# Fitting a nanobody to the helices of an Hpt domain

A helical surface that mixes charged side chains with small and aromatic ones poses an awkward chemical problem. Covering it drives away water, which pays off for hydrocarbon but is costly for any polar group left without a partner. Lysine and arginine offer both kinds of chemistry, with a charged tip on a greasy stem.

Our target, an Hpt domain-containing protein from a Xanthomonadales bacterium, has such a surface. The binder is a 114-residue nanobody with three binding loops, CDR1, CDR2 and CDR3. All structures and outcomes here are computed, not measured, and every verdict on binding comes from a prediction of the interface.

Target sequence: MTRLSSEAQAQQARLQQKYFDSLPAKRASLAGDWERVQSSDWSDAALAALKAGVHRLAGSAGSYGFDQLGEAAAQLESSLRSGSGAAGFRELIGRQVRELQQALDDGESMACLPRTSKHR

Starting nanobody: QVQLVESGGGLVQAGGSLRLSCAASGSIDGVLRAGWYRQAPGKQRELVAAIYSNGILEYADSVKGRFTLSRDNAKNTVYLQMNSLKPEDTAVYYCNVVDDGAYWGQGTQVTVSS

Predicted structure:
Amino acid sequence: MTRLSSEAQAQQARLQQKYFDSLPAKRASLAGDWERVQSSDWSDAALAALKAGVHRLAGSAGSYGFDQLGEAAAQLESSLRSGSGAAGFRELIGRQVRELQQALDDGESMACLPRTSKHR
Amino acid sequence: QVQLVESGGGLVQAGGSLRLSCAASGSIDGVLRAGWYRQAPGKQRELVAAIYSNGILEYADSVKGRFTLSRDNAKNTVYLQMNSLKPEDTAVYYCNVVDDGAYWGQGTQVTVSS
Repeated sequence: MTRLSSEAQAQQARLQQKYFDSLPAKRASLAGDWERVQSSDWSDAALAALKAGVHRLAGSAGSYGFDQLGEAAAQLESSLRSGSGAAGFRELIGRQVRELQQALDDGESMACLPRTSKHR
Repeated sequence: QVQLVESGGGLVQAGGSLRLSCAASGSIDGVLRAGWYRQAPGKQRELVAAIYSNGILEYADSVKGRFTLSRDNAKNTVYLQMNSLKPEDTAVYYCNVVDDGAYWGQGTQVTVSS
């Protein structure tokens, strides 16, 4: 097994910190997309915007060590892809948006913690 | 990885105007958020203005009506037009861009004299 060099480990930690610092913006963007879905009475345009933001989260979070966030985003993305014809669609999306919001909040609450390497 | 370079800061009298520029080393088209933070001596860094890819604009209450954020995707540049400047606007202003991660410039000093 090859371990990363100390320079590579430092680079990874810096990238994870930059992702961590981005979480408040991601939460605000999700909240805005969700507000537009509700206020537009679930228009196709608002759903497409929500799906795009969720897709970005699903594609990135796990690579930066935010597995719960990535999983919540992937679940919501899958539900959005299945389409609005399914029974209980709006209730499912609402619940999964709340779960994704919670995962973002959980990730952000770690902002007061020391750097990721502190308790190795 | 995106590098950000701020310019346009300086010393100005109260009531004056400044325009800050933030040049990005790569495309800012499609980034999640671009904007400006500021930090005054002895205070925490605070959001001043931001624009999101979904069209949301945020302004701090203290700057609404006086500051205008804009973006030129062709030049990969974010601007902050600051009018009716007050001494309490004195701070280091930081450009901030969020994509997968959050990226910061080194800051530009704005000093507003009474």

Numbering runs sequentially along each chain, without an antibody scheme. Initially, CDR1 lies by the target's A25, K26, S29 and R56, CDR2 spans target A25 to R36, and CDR3 meets target K18 to K26 along with R56 and Y64. Each variant is made from the best design so far and compared with it.

## 1. L32D + A102Q

Following L32D + A102Q, the target is predicted to be bound far more weakly than by the starting design. Binder L32, in CDR1, rests against target A25, K26 and S29. Binder A102, in CDR3, sits by target D21 and S22 and shares a backbone hydrogen bond with K18. The variant has no dependable modelled placement. Losing nonpolar contact may be the reason, but the two replacements cannot be judged separately here.

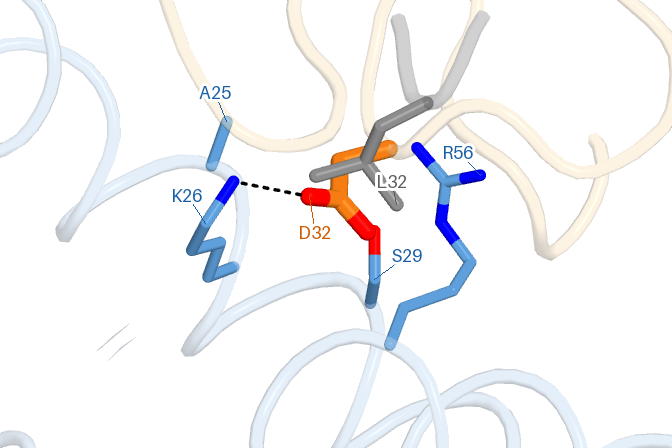
L32D near target A25, K26, S29 and R56, with the old side chain gray, the new one orange and target residues blue. Throughout, dashed lines are the polar contacts of just the one model drawn; a bond that most other predictions lack is treated as absent in the text.

## 2. G101L

Introduce G101L and what you get is a large improvement in predicted binding. The CDR3 glycine only grazes target K18, Y19 and S22, whereas leucine settles against K18, Y19 and Y64. Two aromatic rings and a lysine stem plausibly make a good seat for hydrocarbon. The gain comes despite binder G30 losing its hydrogen bond to target R56, and binder D100 and Y103 losing touch with Y64 and K18 respectively. G101L is carried forward.

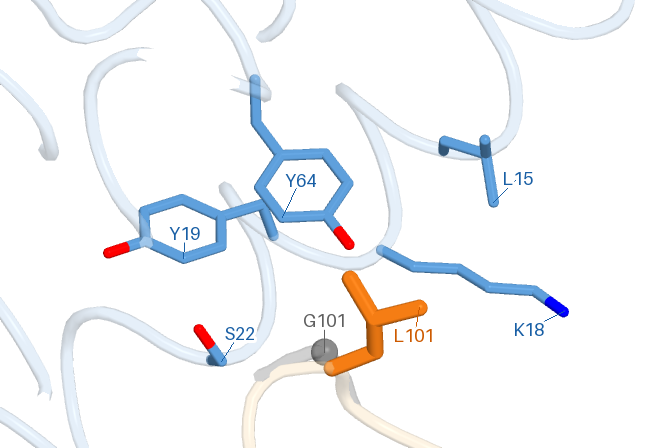
G101L with target L15, K18, Y19, S22 and Y64.

## 3. G55K + L101Q

G55K + L101Q renders the binder far less potent in the prediction. Binder G55, in CDR2, just brushes target R36, so a lysine there could bring like charges together. Glutamine at 101 puts a polar amide where leucine meets the target's tyrosines. Either could explain why no convincing complex emerges.

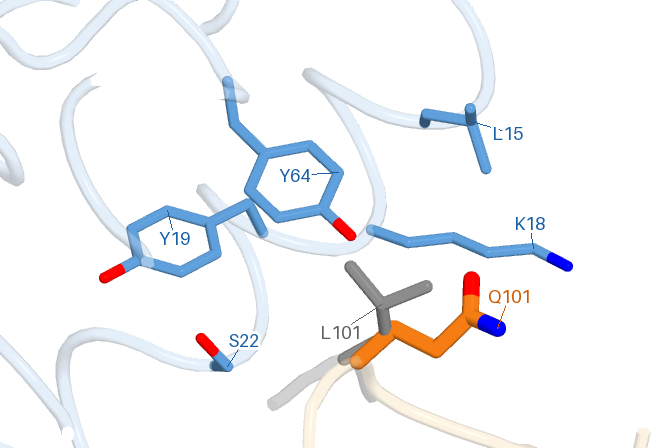
L101Q laid onto the earlier design's pose, by target K18, Y19 and Y64.

## 4. D99Q + L101E

The binder is changed by D99Q + L101E, and what follows for predicted binding is severe impairment. In CDR3, glutamine removes the charge behind D99's salt bridge to target R56, while glutamate puts a charge in leucine's seat. The variant cannot be placed reliably. Target K18 might seem a partner for glutamate, but any such attraction fails to rescue this pair.

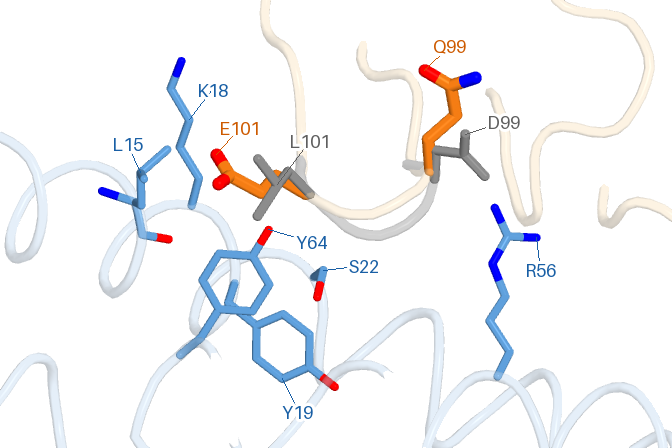
L101E and D99Q laid onto the earlier design's pose, by target K18, Y19, R56 and Y64.

## 5. A102I

With A102I, the binder is predicted to improve on the best design so far. Isoleucine keeps alanine's backbone hydrogen bond to target K18 and its contacts with D21 and S22, and now also leans against K18. The larger side chain probably covers more of the helix without disturbing the backbone pairing. Elsewhere, binder G30 regains its bond to target R56, and binder D100 reaches S60. A102I is kept.

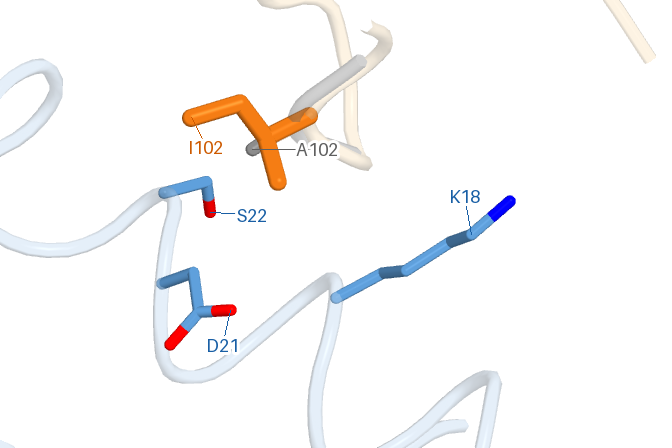
A102I with target K18, D21 and S22.

## 6. L101K

The L101K variant shows sharply reduced predicted binding. Leucine's fit against target K18, Y19 and Y64 gives way to a complex with no trustworthy arrangement. This time position 101 changes alone. Lysine has plenty of hydrocarbon, so the likely trouble is its unbranched shape or its positive tip near the target's own K18.

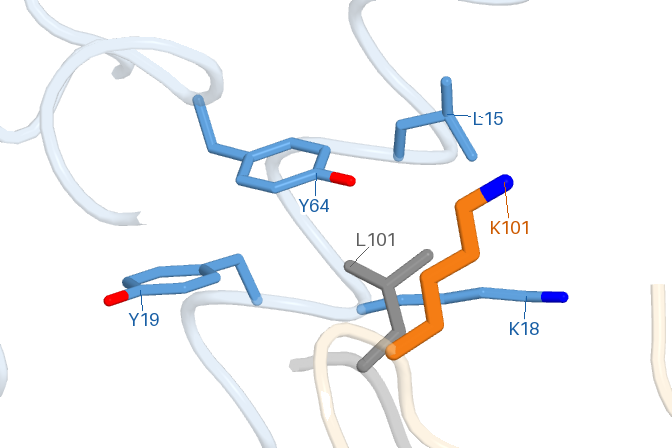
L101K laid onto the earlier design's pose, by target L15, K18, Y19 and Y64.

## 7. L32D

Following L32D, the target is expected to be bound far more weakly than by the best design so far. Leucine's contacts with target A25, K26 and S29 are replaced by no well-defined docking. Aspartate is therefore damaging even without A102Q. Despite the positive K26 and R56 nearby, this spot seems to want nonpolar cover more than an opposite charge.

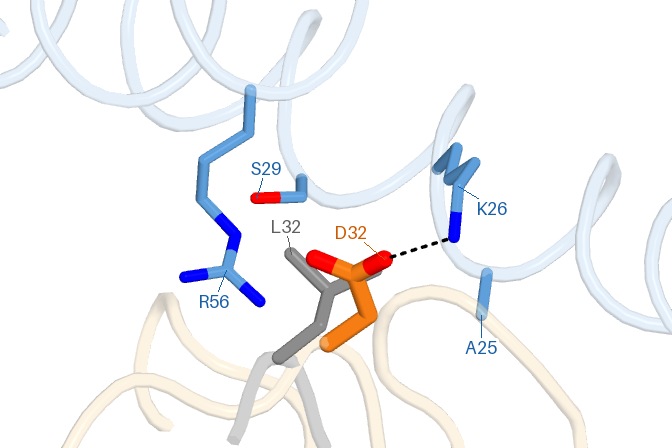
L32D with target A25, K26, S29 and R56.

## 8. G30Y + L101P

Introduce G30Y + L101P and you get a steep decline in predicted binding. Binder G30, in CDR1, bonds to target R56 through its backbone, which tyrosine might crowd or reshape. Proline constrains CDR3 and lacks leucine's reach toward target Y19 and Y64. The modelled placement is too uncertain to show which matters more.

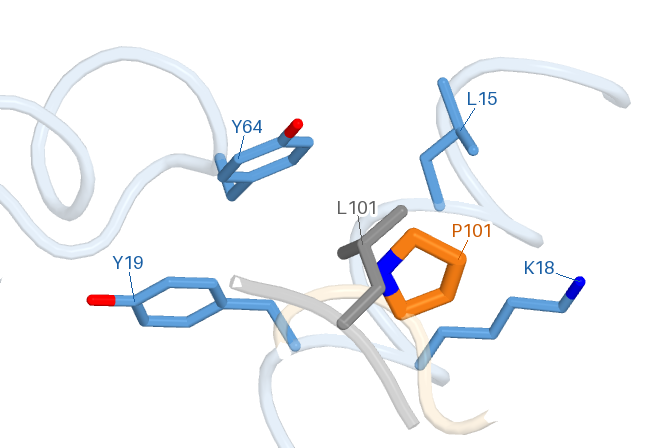
L101P laid onto the earlier design's pose, by target L15, K18, Y19 and Y64.

## 9. L32F + I56D

L32F + I56D renders the binder more potent in the prediction. Phenylalanine gives up leucine's contact with target A25, keeps K26 and S29, and extends to G53, R56 and L57. A target glycine plausibly leaves room for the ring, with leucine and an arginine stem alongside. In CDR2, binder I56 touches target G32, while its replacement D56 forms a salt bridge with target R36.

The neighbours adjust too. Binder D100 gains a salt bridge to target R56, Y103 returns to K18, and N54 lies against R36. Meanwhile binder Y52 leaves A25, and the hydrogen bonds from binder N54 to S29 and D99 to K26 disappear. Both replacements are carried forward, though this variant cannot divide the credit.

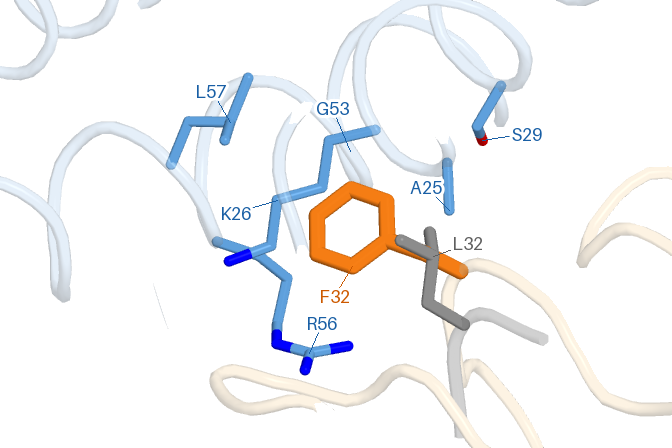
L32F with target A25, K26, S29, G53, R56 and L57.

## 10. Y52F

The binder is changed by Y52F, and the predicted result is a major impairment. This CDR2 tyrosine lies over target A28 and S29, and without its hydroxyl no credible complex is found. The contacts do not explain this, since the hydroxyl has no identified hydrogen bond to the target.

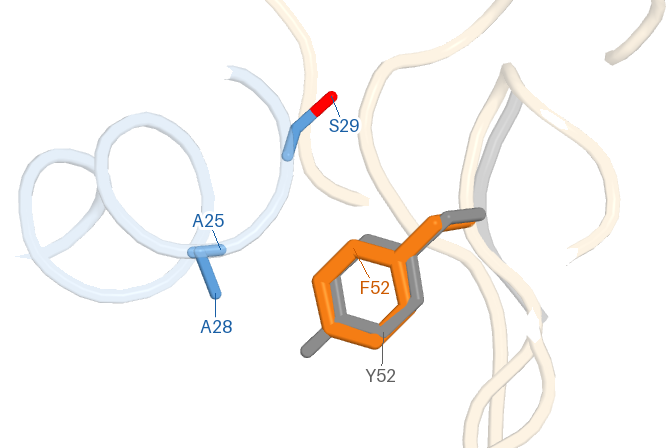
Y52F laid onto the earlier design's pose, by target A25, A28 and S29.

## 11. V31Y

With V31Y, predicted binding falls far behind the best design so far. The CDR1 valine only skims target R56, and tyrosine finds no lasting contact at all. The binder shifts position, and its Y103 loses target K18. The bulky ring may disturb the loop that presents binder G30 and F32.

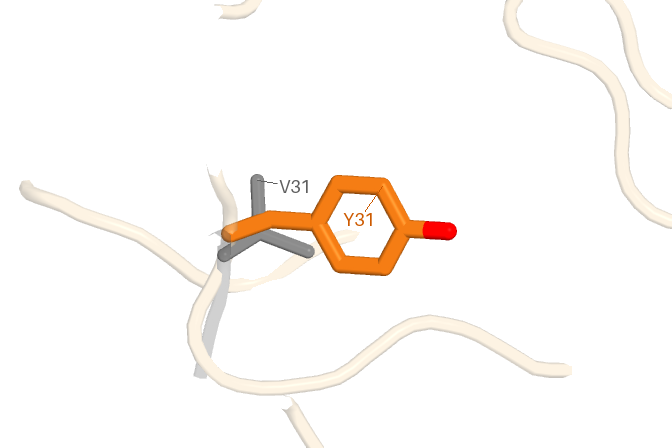
V31Y, with the old binder laid onto the new pose and no target residue close enough to draw.

## 12. F32L + Y52H

The F32L + Y52H variant shows greatly reduced predicted binding. Leucine retains target K26 and S29 but not G53, R56 or L57, and histidine fails to hold tyrosine's contacts with A28 and S29. Binder R33 and Y103 also lose target A25 and K18 respectively, although binder D99 recovers its bond to K26. Both smaller side chains cover less of the target, so both may contribute.

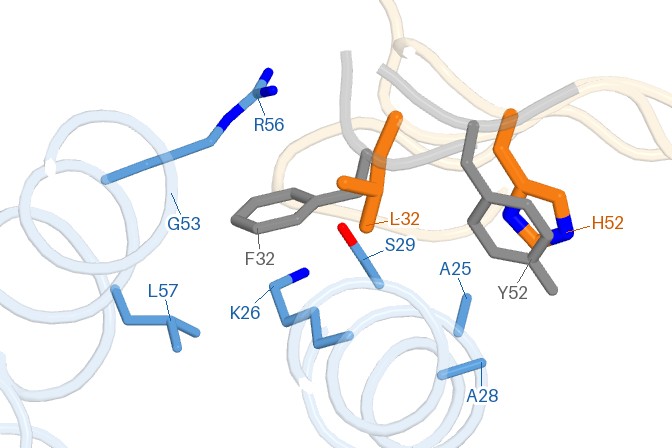
F32L and Y52H with target K26, A28, S29, G53, R56 and L57.

## 13. D100S

Following D100S, the target is predicted to be bound far less well. In CDR3, binder D100 forms a salt bridge with target R56, touches S60 and bonds to K26 through its backbone. With serine, the docking becomes unreliable. Serine could in principle keep a backbone bond, so the missing charge and shorter reach are the likelier causes.

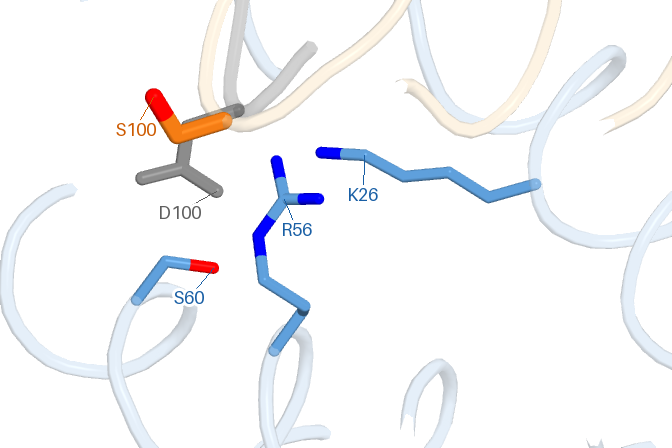
D100S laid onto the earlier design's pose, by target K26, R56 and S60.

## 14. G30D

Introduce G30D and what you get is a large drop in predicted binding. Glycine's backbone hydrogen bond to target R56 goes, aspartate makes no consistent contact in its place, and binder Y103 loses target K18. An acid near an arginine looks attractive, but the loop may depend on glycine's small size or backbone freedom.

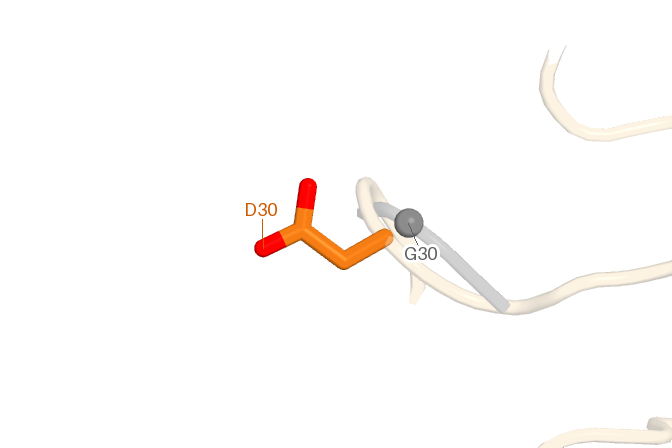
G30D, with the old binder laid onto the new pose and no target residue close enough to draw.

## 15. D99N

D99N renders the binder far less potent in the prediction. Asparagine is close to aspartate in shape but cannot make its salt bridge to target R56, and the variant has no secure placement. This points to the charge itself, consistent with the earlier variant containing D99Q. The neighbouring binder D100 apparently cannot compensate.

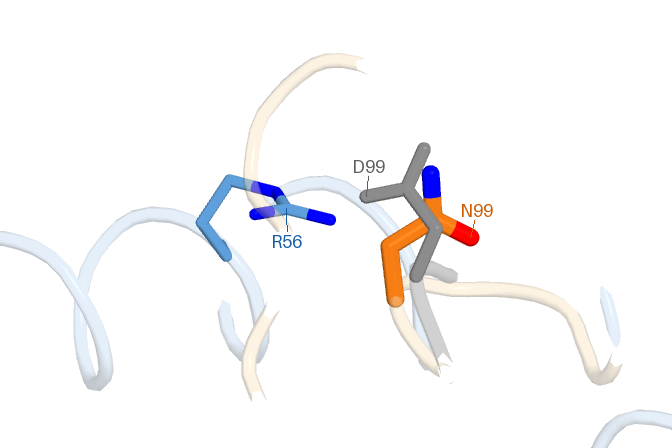
D99N laid onto the earlier design's pose, by target R56.

## 16. F32L

The binder is changed by F32L, and what follows is weaker predicted binding. Leucine returns to target A25, K26 and S29 and gives up G53, R56 and L57. Binder Y52 regains A25, and binder D99 and D100 recover backbone bonds to K26 and S22, without making up the loss. Since binder D56 stays, this isolates a benefit from phenylalanine. The decline is also milder than with F32L + Y52H, implicating histidine in that larger drop.

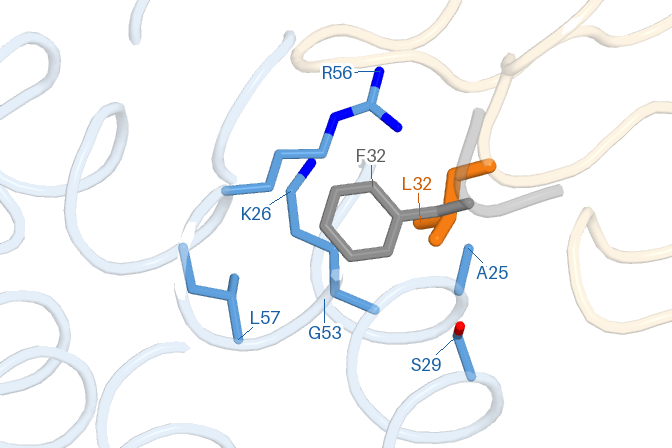
F32L with target A25, K26, S29, G53, R56 and L57.

## What this target wants

The best design overall is variant 9, which carries L32F + I56D + G101L + A102I. It is predicted to bind far better than the starting nanobody, with a confidently modelled interface.

Final sequence: QVQLVESGGGLVQAGGSLRLSCAASGSIDGVFRAGWYRQAPGKQRELVAAIYSNGDLEYADSVKGRFTLSRDNAKNTVYLQMNSLKPEDTAVYYCNVVDDLIYWGQGTQVTVSS

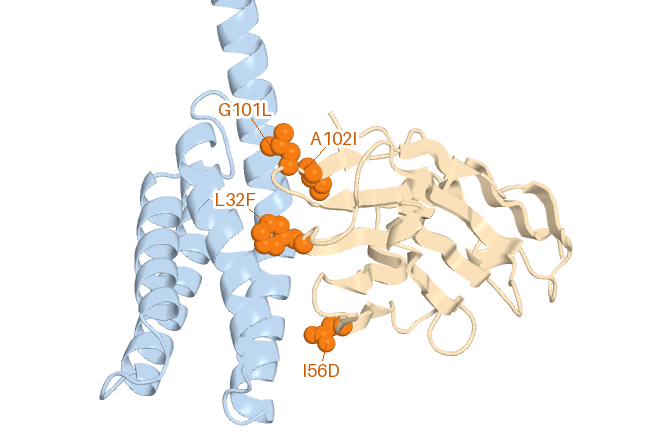
The final complex, with the target pale blue, the binder pale orange and side chains that differ from the start as orange spheres.

The predictions favor nonpolar side chains at three binder positions. Leucine at 101 fits against target K18, Y19 and Y64, and isoleucine at 102 lies along K18, D21 and S22. Phenylalanine at 32 reaches from target K26 and S29 across to G53, R56 and L57.

They also favor negative charge where it pairs directly with arginine. Binder D99 and D100 both engage target R56, and neither tolerates the neutral replacements tried. Binder D56 pairs with target R36, though its own contribution is never isolated. Around these, the models prefer glycine at binder position 30, valine at 31 and tyrosine at 52.

What the predictions discourage is choosing charges by proximity alone, as with aspartate at binder position 30 or 32. They also argue against a bulky ring at 31, phenylalanine or histidine at 52, and lysine at 101. Glutamine, glutamate and proline at 101 look unpromising too, though each appears only alongside another replacement.